# Side-chain changes in a nanobody against a bacterial cupin

The target was a bacterial cupin type-2 domain-containing protein.

Target sequence: MKEAKVSRKVFCTQLKGSQRFLRLLGDSNKVKGLKAGLVTLKPKESMGEHKTENKEEALIILKGSAMAYFGKNHKLKIPENSFVFIPPETLHNIKNCGSKILQYVYVTAQVVFSKSR

Starting nanobody, numbered sequentially rather than by an antibody scheme: QVQLVESGGGLVQAGGSLRLSCAASGFSISSVNSHWYRQAPGKEREWVAAIYRYDGSTHYADSVKGRFTISRDNAKNTVYLQMNSLKPEDTAVYYCNVNRIDGDYDFEEYWGQGTQVTVSS

Modelled complex:
């Protein structure tokens, strides 16, 4: 008996709404390589401190501007229409330090390593 | 199983102090980012303060800087908001909020039911 291949449909989702967090890709048996979501933060809110772990992360700022904290002493202001790359094992926190809504997409992908030993 | 229970609200005169508590059960407060929010009558909920999971850094809304202090006690599994020099404008329902995110953006967020703070002149 041949194993059935799982076919995945192309889909499109408009990025609308004011929901704080909306997962766009992940946790489904149909999606294996990427995870992605839409984050919406009111003024002064943050997503919260977390680590990329074994993932690479990209952010795309759609509306507003972000302040990204990389630990206590490293911060970077990221304006609207920016692309951000965050390497694995990176502590970070994305905060809306502006007066308008901040909205961004995150995309993560697991880094796969071949052990040399 | 996961619960956040706020307490410590009440009626206080302007210039007074209150300490709010947010007792967590079902998870360790040291594993989450913690926040206080408030909502005044007829207004949208607004962020007040945060204490972050890994580095314990604290951040405050401009309207409360120098008057409010967020802290946590891991042994009691509780987050606090010390509110000093209270003003009538601080009158609101105060909400405890926690979240946890991992490298997969598996996001968990919990809200308490809120505690009323009323500041009279």
């Amino acid at each position: 008996m041949k194993e059935a291949k799982v076919s995945r449909k192309v889909f499109c989702t408009q990025l609308k709404g004011s929901q704080r967090f909306l997962r766009l890709l992940g946790d489904s048996n149909k999606v294996k390589g990427l995870k992605a979501g839409l984050v919406t933060l009111k003024p002064k809110e943050s997503m919260g401190e977390h680590k990329t772990e074994n993932k690479e992360e990209a952010l795309i700022i759609l509306k507003g501007s972000a302040m990204a904290y990389f630990g206590k002493n490293h911060k970077l202001k990221i304006p609207e229409n920016s692309f951000v790359f965050i390497p694995p094992e990176t502590l970070h926190n994305i905060k809306n330090c502006g007066s308008k809504i901040l909205q961004y997409v995150y995309v993560t992908a697991q880094v796969v390593f071949s052990k040399s030993r | 199983q996961v619960q956040l229970v706020e307490s410590g609200g009440g009626l206080v005169q302007a210039g007074g102090s209150l300490r709010l508590s947010c007792a967590a059960s079902g998870f360790s407060i040291s594993s989450v980012n913690s926040h206080w929010y408030r909502q005044a009558p007829g207004k949208e909920r607004e962020w007040v303060a945060a204490i972050y999971r890994y580095d314990g850094s604290t951040h405050y809304a401009d309207s409360v800087k120098g008057r409010f202090t967020i802290s946590r006690d891991n042994a009691k599994n509780t987050v606090y908001l010390q509110m000093n020099s209270l003003k009538p404008e601080d009158t609101a329902v105060y909400y405890c909020n926690v979240n946890r995110i991992d490298g997969d953006y598996d996001f968990e967020e919990y809200w308490g039911q809120g505690t009323q703070v009323t500041v009279s002149s």

Every structure and outcome here came from computed predictions, not from measurement.

## Mutant 1: R53Y

The binder's Arg53, in the CDR2 loop, only grazed target Glu49. In our computational screen, R53Y was predicted to weaken binding greatly, and the starting design was retained. Tyr53 found no steady partner, and its neighbor Tyr54 lost a backbone hydrogen bond to target Glu49. The ring may have disturbed the loop around it.

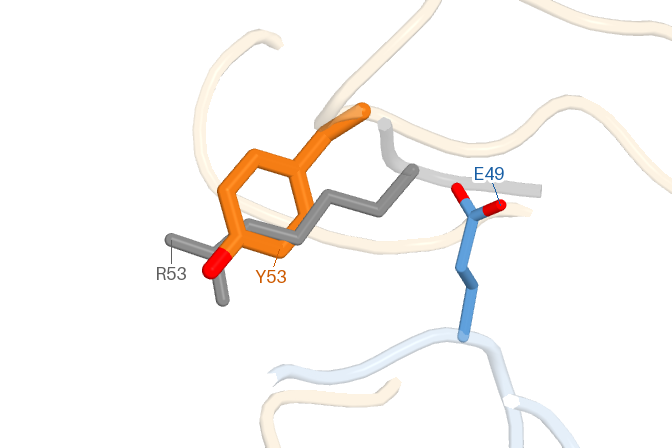
R53Y beside target Glu49, with the old side chain gray, the new one orange and the target blue. The close-ups each come from a single predicted structure, whose polar contacts are dashed; only those that persist from model to model count as bonds in the text.

## Mutant 2: H35W

The binder's His35, in CDR1, scarcely reached target Ser46. H35W was predicted to improve binding, and it was carried forward. Trp35 lay against target Met47 and Gly48, while binder Tyr52 gained packing against target Ser46 and Gly48. The larger ring likely filled space that histidine had left open.

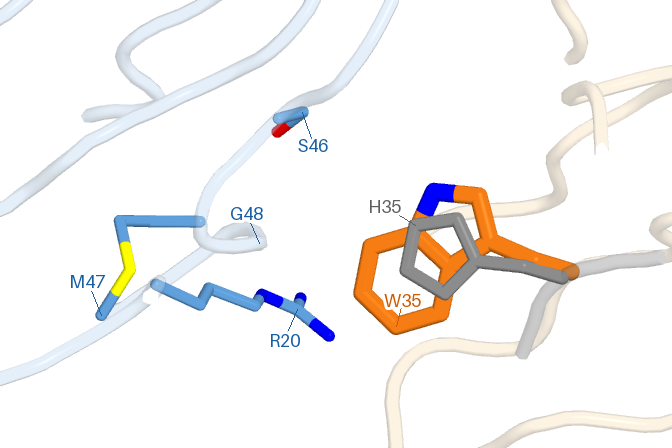
H35W with target Arg20, Ser46, Met47 and Gly48.

## Mutant 3: N99V

In CDR3, binder Asn99 hydrogen-bonded to the backbone of target Met47. Introduced into the best design so far, N99V produced a predicted loss in binding and was dropped. Valine touched target Phe21, but its side chain could not form the hydrogen bond. Losing that bond plausibly outweighed the gains, although several other contacts also changed.

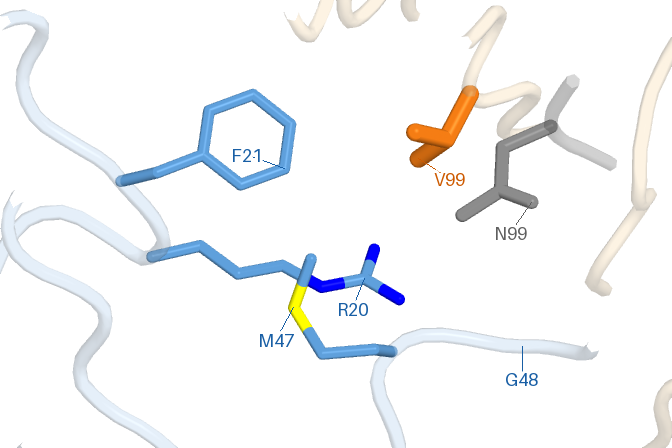
N99V with target Arg20, Phe21, Met47 and Gly48.

## Mutant 4: Y52S

The binder's Tyr52, in CDR2, rested on target Ser46, Gly48 and Glu49. If Y52S were made, binding would be expected to be severely compromised, so tyrosine stayed. The mutant could not be placed reliably on the target, leaving its contacts unknown. Serine may have been too short to reach this loop.

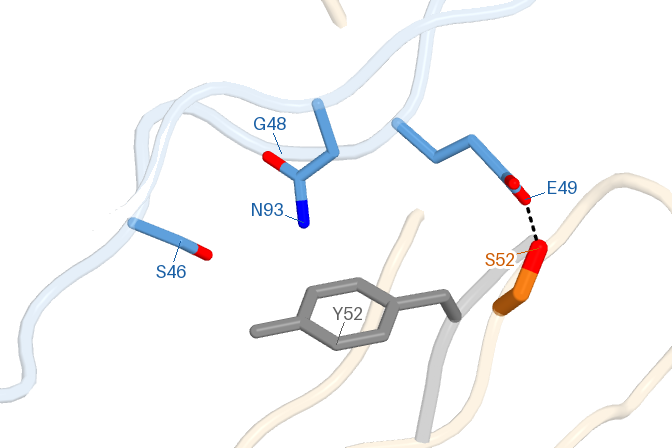
Y52S with target Ser46, Gly48, Glu49 and Asn93.

## Mutant 5: R53K

Binder Arg53 still made only glancing contact with target Glu49. R53K was predicted to leave binding about unchanged and was not adopted. Lysine brushed the same residue just as lightly. Set beside the tyrosine result, this suggested that a flexible, positively charged side chain suited the loop, even with little direct contact.

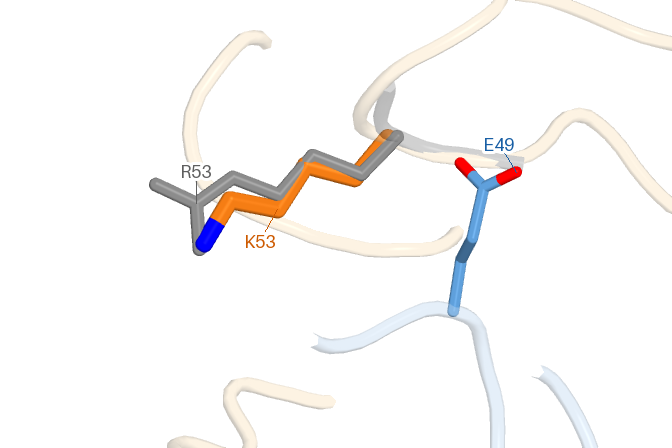
R53K beside target Glu49.

## Mutant 6: Y54T

The binder's Tyr54, in CDR2, lay against target Glu49, Lys51 and Leu91, and its backbone hydrogen-bonded to that glutamate. Y54T was predicted to impair binding severely and was discarded. No trustworthy arrangement of the complex emerged, so contacts could not explain the result. Losing the broad ring, or placing a branch next to the backbone, may have been responsible.

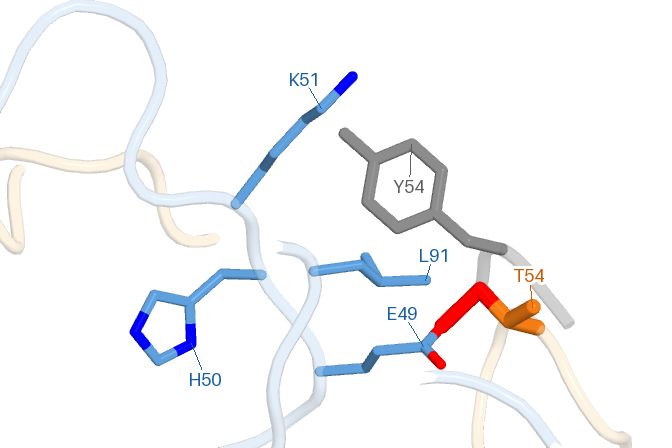
Y54T with target Glu49, His50, Lys51 and Leu91.

## Mutant 7: F107V

In CDR3, binder Phe107 leaned on target Met47. Introduced into the best design so far, F107V produced a predicted gain in binding and was kept alongside H35W. Val107 sat against target Phe21 instead. Binder Trp35 gained a hydrogen bond to target Ser46, although binder His59 lost one to target Lys95. A more compact hydrophobic group perhaps let the surfaces settle together better.

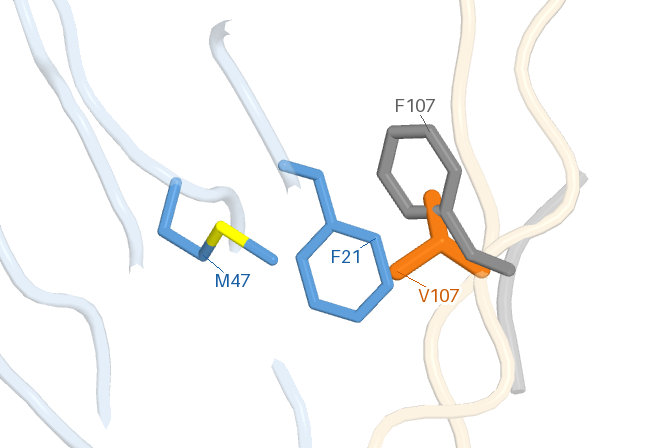
F107V with target Phe21 and Met47.

## Mutant 8: Y54S

Binder Tyr54 still spanned target Glu49, Lys51 and Leu91. With Y54S, binding was predicted to be compromised, so the change was set aside. Serine kept the backbone hydrogen bond to target Glu49 and added another through its hydroxyl, but the ring's packing vanished. Next door, binder Asp55 lost its contacts with target Glu49 and Lys72. The added bond apparently could not make up for these losses.

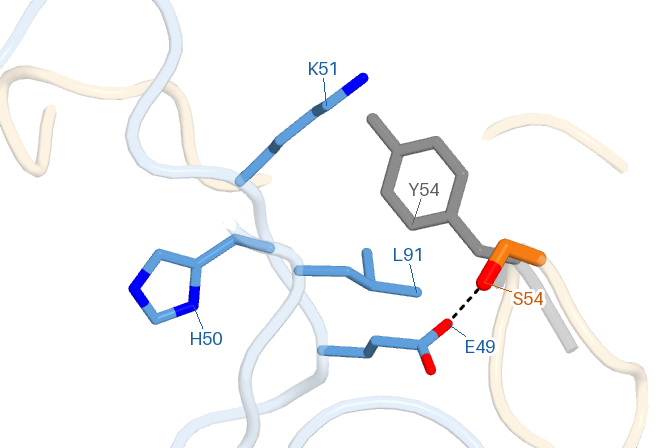
Y54S with target Glu49, His50, Lys51 and Leu91.

## Mutant 9: V107W

The binder's Val107 touched target Phe21. In our screen, V107W was predicted to weaken binding, and valine remained. Tryptophan reached both Arg20 and Phe21 of the target, but binder Trp35 and Tyr52 lost their hydrogen bonds to target Ser46. As with phenylalanine, bulk here seemed to interfere with the fit elsewhere.

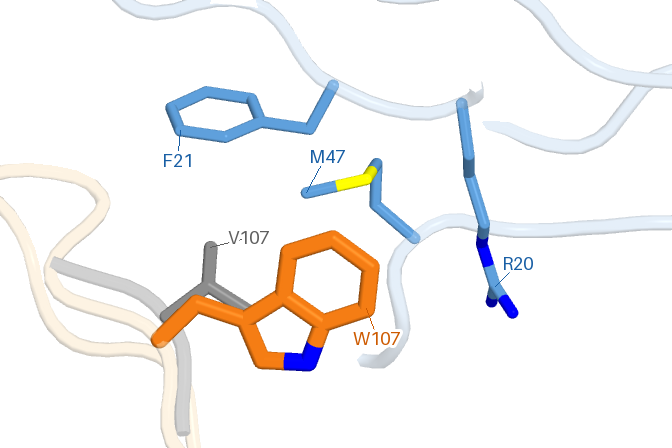
V107W with target Arg20, Phe21 and Met47.

## Mutant 10: I101F

Binder Ile101, in CDR3, nestled against target Met47 and His50. I101F was computed to impair binding and was not kept. Phenylalanine retained only the histidine contact, and the binder shifted, bringing its Trp35 and Tyr37 against target Arg20. The flat ring likely could not fit where the branched aliphatic chain had.

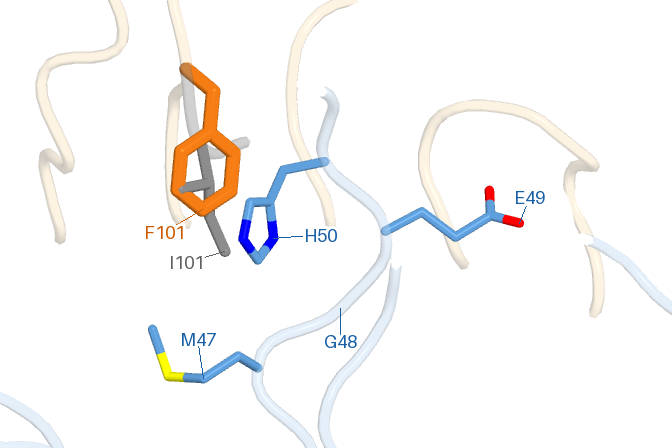
I101F with target Met47, Gly48, Glu49 and His50.

## Mutant 11: Y54N

The binder's Tyr54 covered target Glu49, Lys51 and Leu91. Placed in the best design so far, Y54N produced a computed loss in binding and was rejected. Asparagine preserved the backbone bond to target Glu49 and the contact with Leu91, but no longer packed against Glu49 or Lys51. With the other contacts intact, that missing surface was the likely cause.

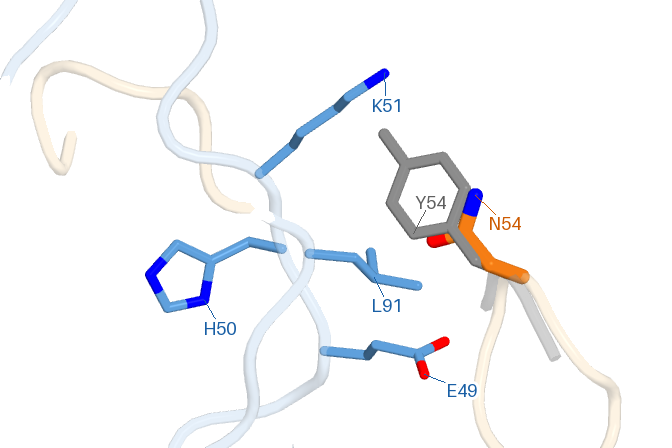
Y54N with target Glu49, His50, Lys51 and Leu91.

## Mutant 12: Y52Q

Binder Tyr52 hydrogen-bonded to target Ser46 and lay along Ser46, Gly48 and Glu49. If Y52Q were made, binding would be expected to stay much the same, so tyrosine was retained. Glutamine rested on target Glu49 and hydrogen-bonded to its backbone and to target Asn93. Unlike serine, it was apparently long enough to replace the ring's contacts with polar ones of similar worth.

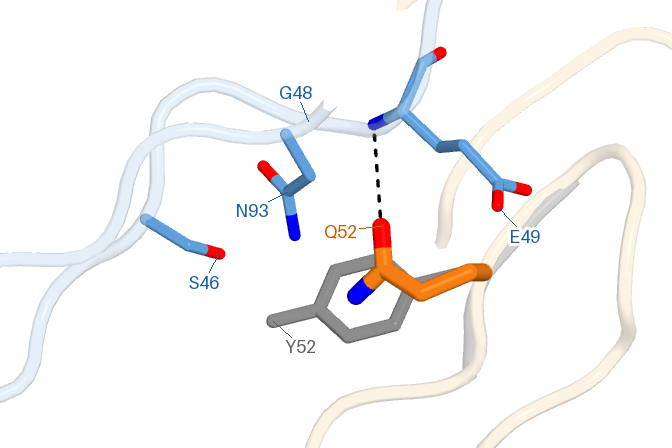
Y52Q with target Ser46, Gly48, Glu49 and Asn93.

## Mutant 13: V107A

The binder's Val107 rested against target Phe21. V107A was predicted to weaken binding greatly and was dropped. Alanine still touched that ring, but the binder moved, and its Trp35 and Tyr52 lost contacts with target Ser46. Valine thus seemed large enough to hold the binder in position without the crowding of an aromatic ring.

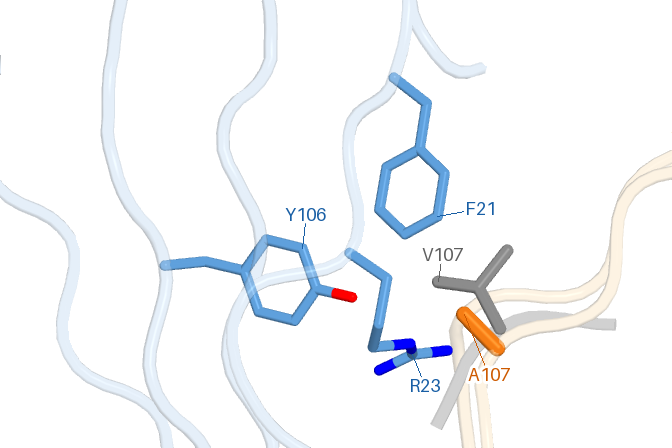
V107A with target Phe21, Arg23 and Tyr106, the old binder overlaid on the new pose.

## Mutant 14: W35H

Binder Trp35 hydrogen-bonded to target Ser46 and covered Met47 and Gly48. W35H, a return to the starting residue, was predicted to impair binding, so tryptophan stayed. Histidine made no lasting contact with the target. The larger ring's reach appeared to matter with Val107 in the binder, just as it had with Phe107.

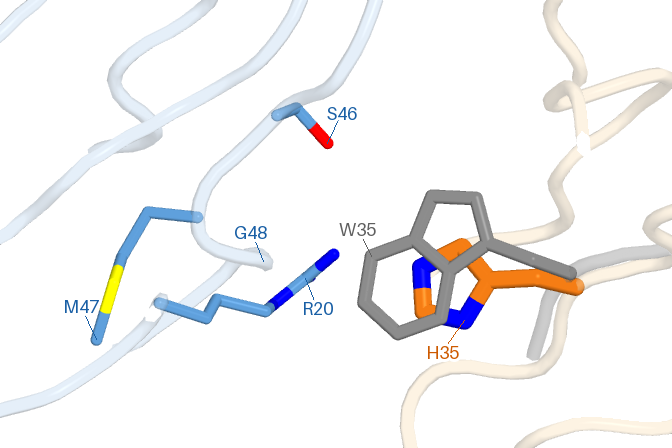
W35H with target Arg20, Ser46, Met47 and Gly48.

## Mutant 15: Y54R

Binder Tyr54 contacted the target's acidic Glu49, basic Lys51 and hydrophobic Leu91. Introduced into the best design so far, Y54R produced a modelled loss in binding and was discarded. Arginine kept the backbone bond and the packing with target Glu49 and Leu91, but formed no salt bridge and lost Lys51. A neutral ring may have suited that lysine better than a second positive charge.

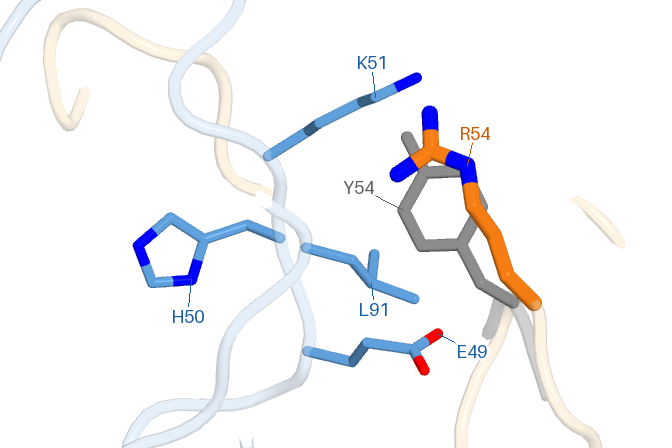
Y54R with target Glu49, His50, Lys51 and Leu91.

## Mutant 16: E109I

In CDR3, binder Glu109 formed a salt bridge with target Arg20. With E109I, binding was predicted to be badly compromised, so glutamate remained. Isoleucine met target Phe21, but the salt bridge disappeared, as did hydrogen bonds from elsewhere in the binder to target Ser46 and Glu53. Hydrophobic contact seemed a poor substitute for the charge pair.

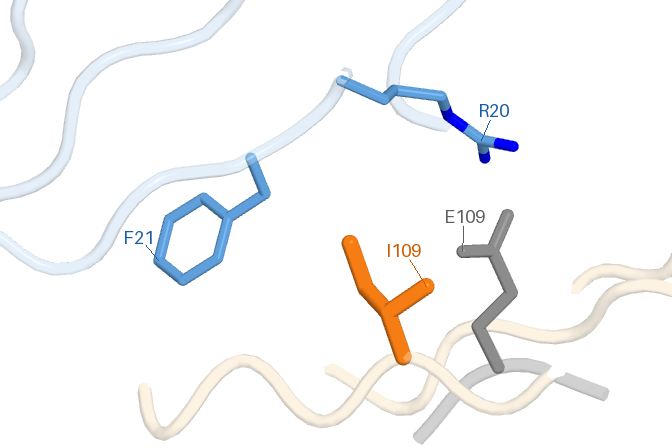
E109I with target Arg20 and Phe21.

## Mutant 17: I101H

The binder's Ile101 touched both Met47 and His50 of the target. In our screen, I101H was predicted to weaken binding sharply and was rejected. Like phenylalanine, histidine kept target His50 but lost Met47. Its polarity may have made it an even poorer neighbor for methionine.

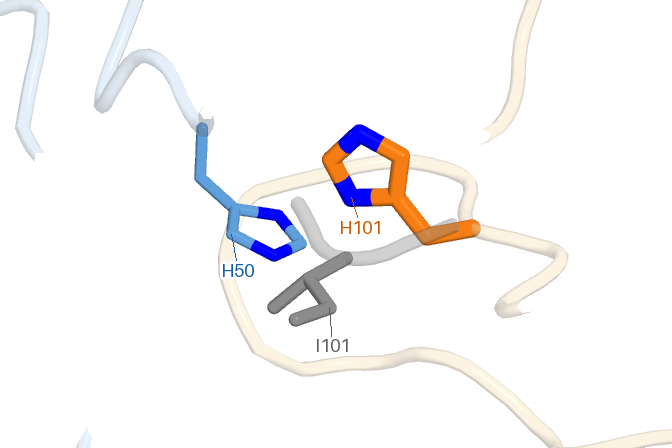
I101H beside target His50, the old binder overlaid on the new pose.

## Mutant 18: D55T

Binder Asp55, in CDR2, touched target Lys72 and made a backbone hydrogen bond to target Glu49, whose negative charge lay near its own. D55T was predicted to improve binding, and it was carried forward. Threonine kept the backbone bond, added a side-chain hydrogen bond to target Glu49, and fitted against Glu49, Gly71 and Lys72. Binder His59 also regained its bond to target Lys95. The gain likely came from replacing a repelling charge with a neutral hydrogen-bond donor.

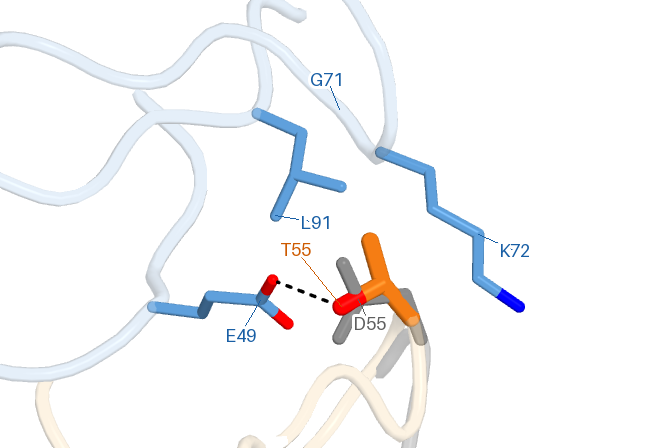
D55T with target Glu49, Gly71, Lys72 and Leu91.

## Mutant 19: W35L

Binder Trp35 still engaged target Ser46, Met47 and Gly48. Introduced into the best design so far, W35L produced a predicted loss in binding and was not kept. Leucine found no steady partner, and binder Tyr37 and Asn99 lost their hydrogen bonds to target Glu45 and Met47, respectively. Hydrophobicity without tryptophan's reach was apparently insufficient.

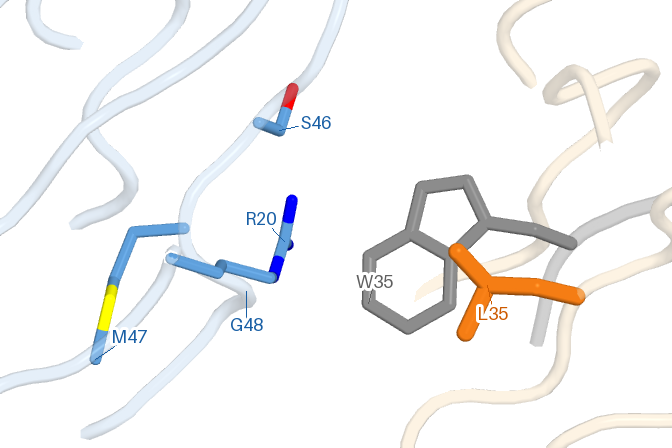
W35L with target Arg20, Ser46, Met47 and Gly48.

## The resulting design

The best design overall carried H35W, F107V and D55T, and was predicted to bind far better than the starting nanobody, with a confidently modelled interface.

Final sequence: QVQLVESGGGLVQAGGSLRLSCAASGFSISSVNSWWYRQAPGKEREWVAAIYRYTGSTHYADSVKGRFTISRDNAKNTVYLQMNSLKPEDTAVYYCNVNRIDGDYDVEEYWGQGTQVTVSS

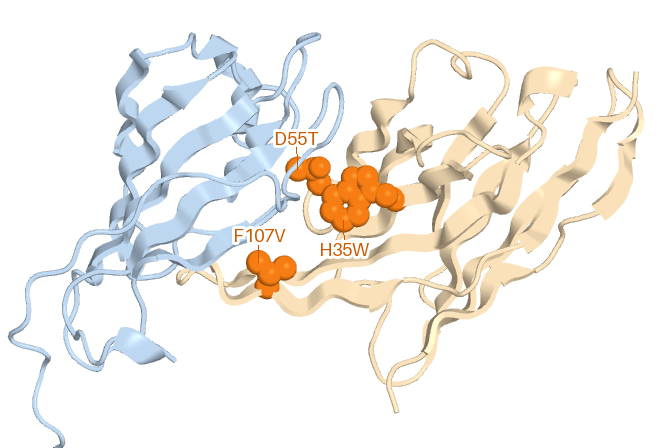
The whole final complex, with the target pale blue, the binder pale orange and the side chains from H35W, F107V and D55T as orange spheres.

## What this target wants from a binder

The predictions favored close coverage of the target loop from Ser46 to Lys51. On the binder, that meant tryptophan at 35, tyrosine at 54, a backbone-binding asparagine at 99 and an aliphatic isoleucine at 101. Position 52 needed reach, from tyrosine or glutamine, and position 55 did better with a neutral hydrogen-bond donor beside target Glu49. Position 53 accepted either arginine or lysine.

Near target Arg20 and Phe21, the predictions favored an acidic binder residue at 109 and a medium-sized hydrophobic one at 107. The modelled interface also included salt bridges from binder Asp104 to target Lys35 and Lys55, and from binder Asp106 to target Arg23, along with extensive contacts from binder Tyr105. Those positions were never varied, so their preferences remained untested.

The predictions argued against shortening binder residue 52 to serine, removing the ring at 54, shrinking 35, placing rings at 53, 101 or 107, and trimming 107 to alanine. They also disfavored a negative charge beside target Glu49, and trading the polar contacts of binder positions 99 and 109 for hydrophobic ones.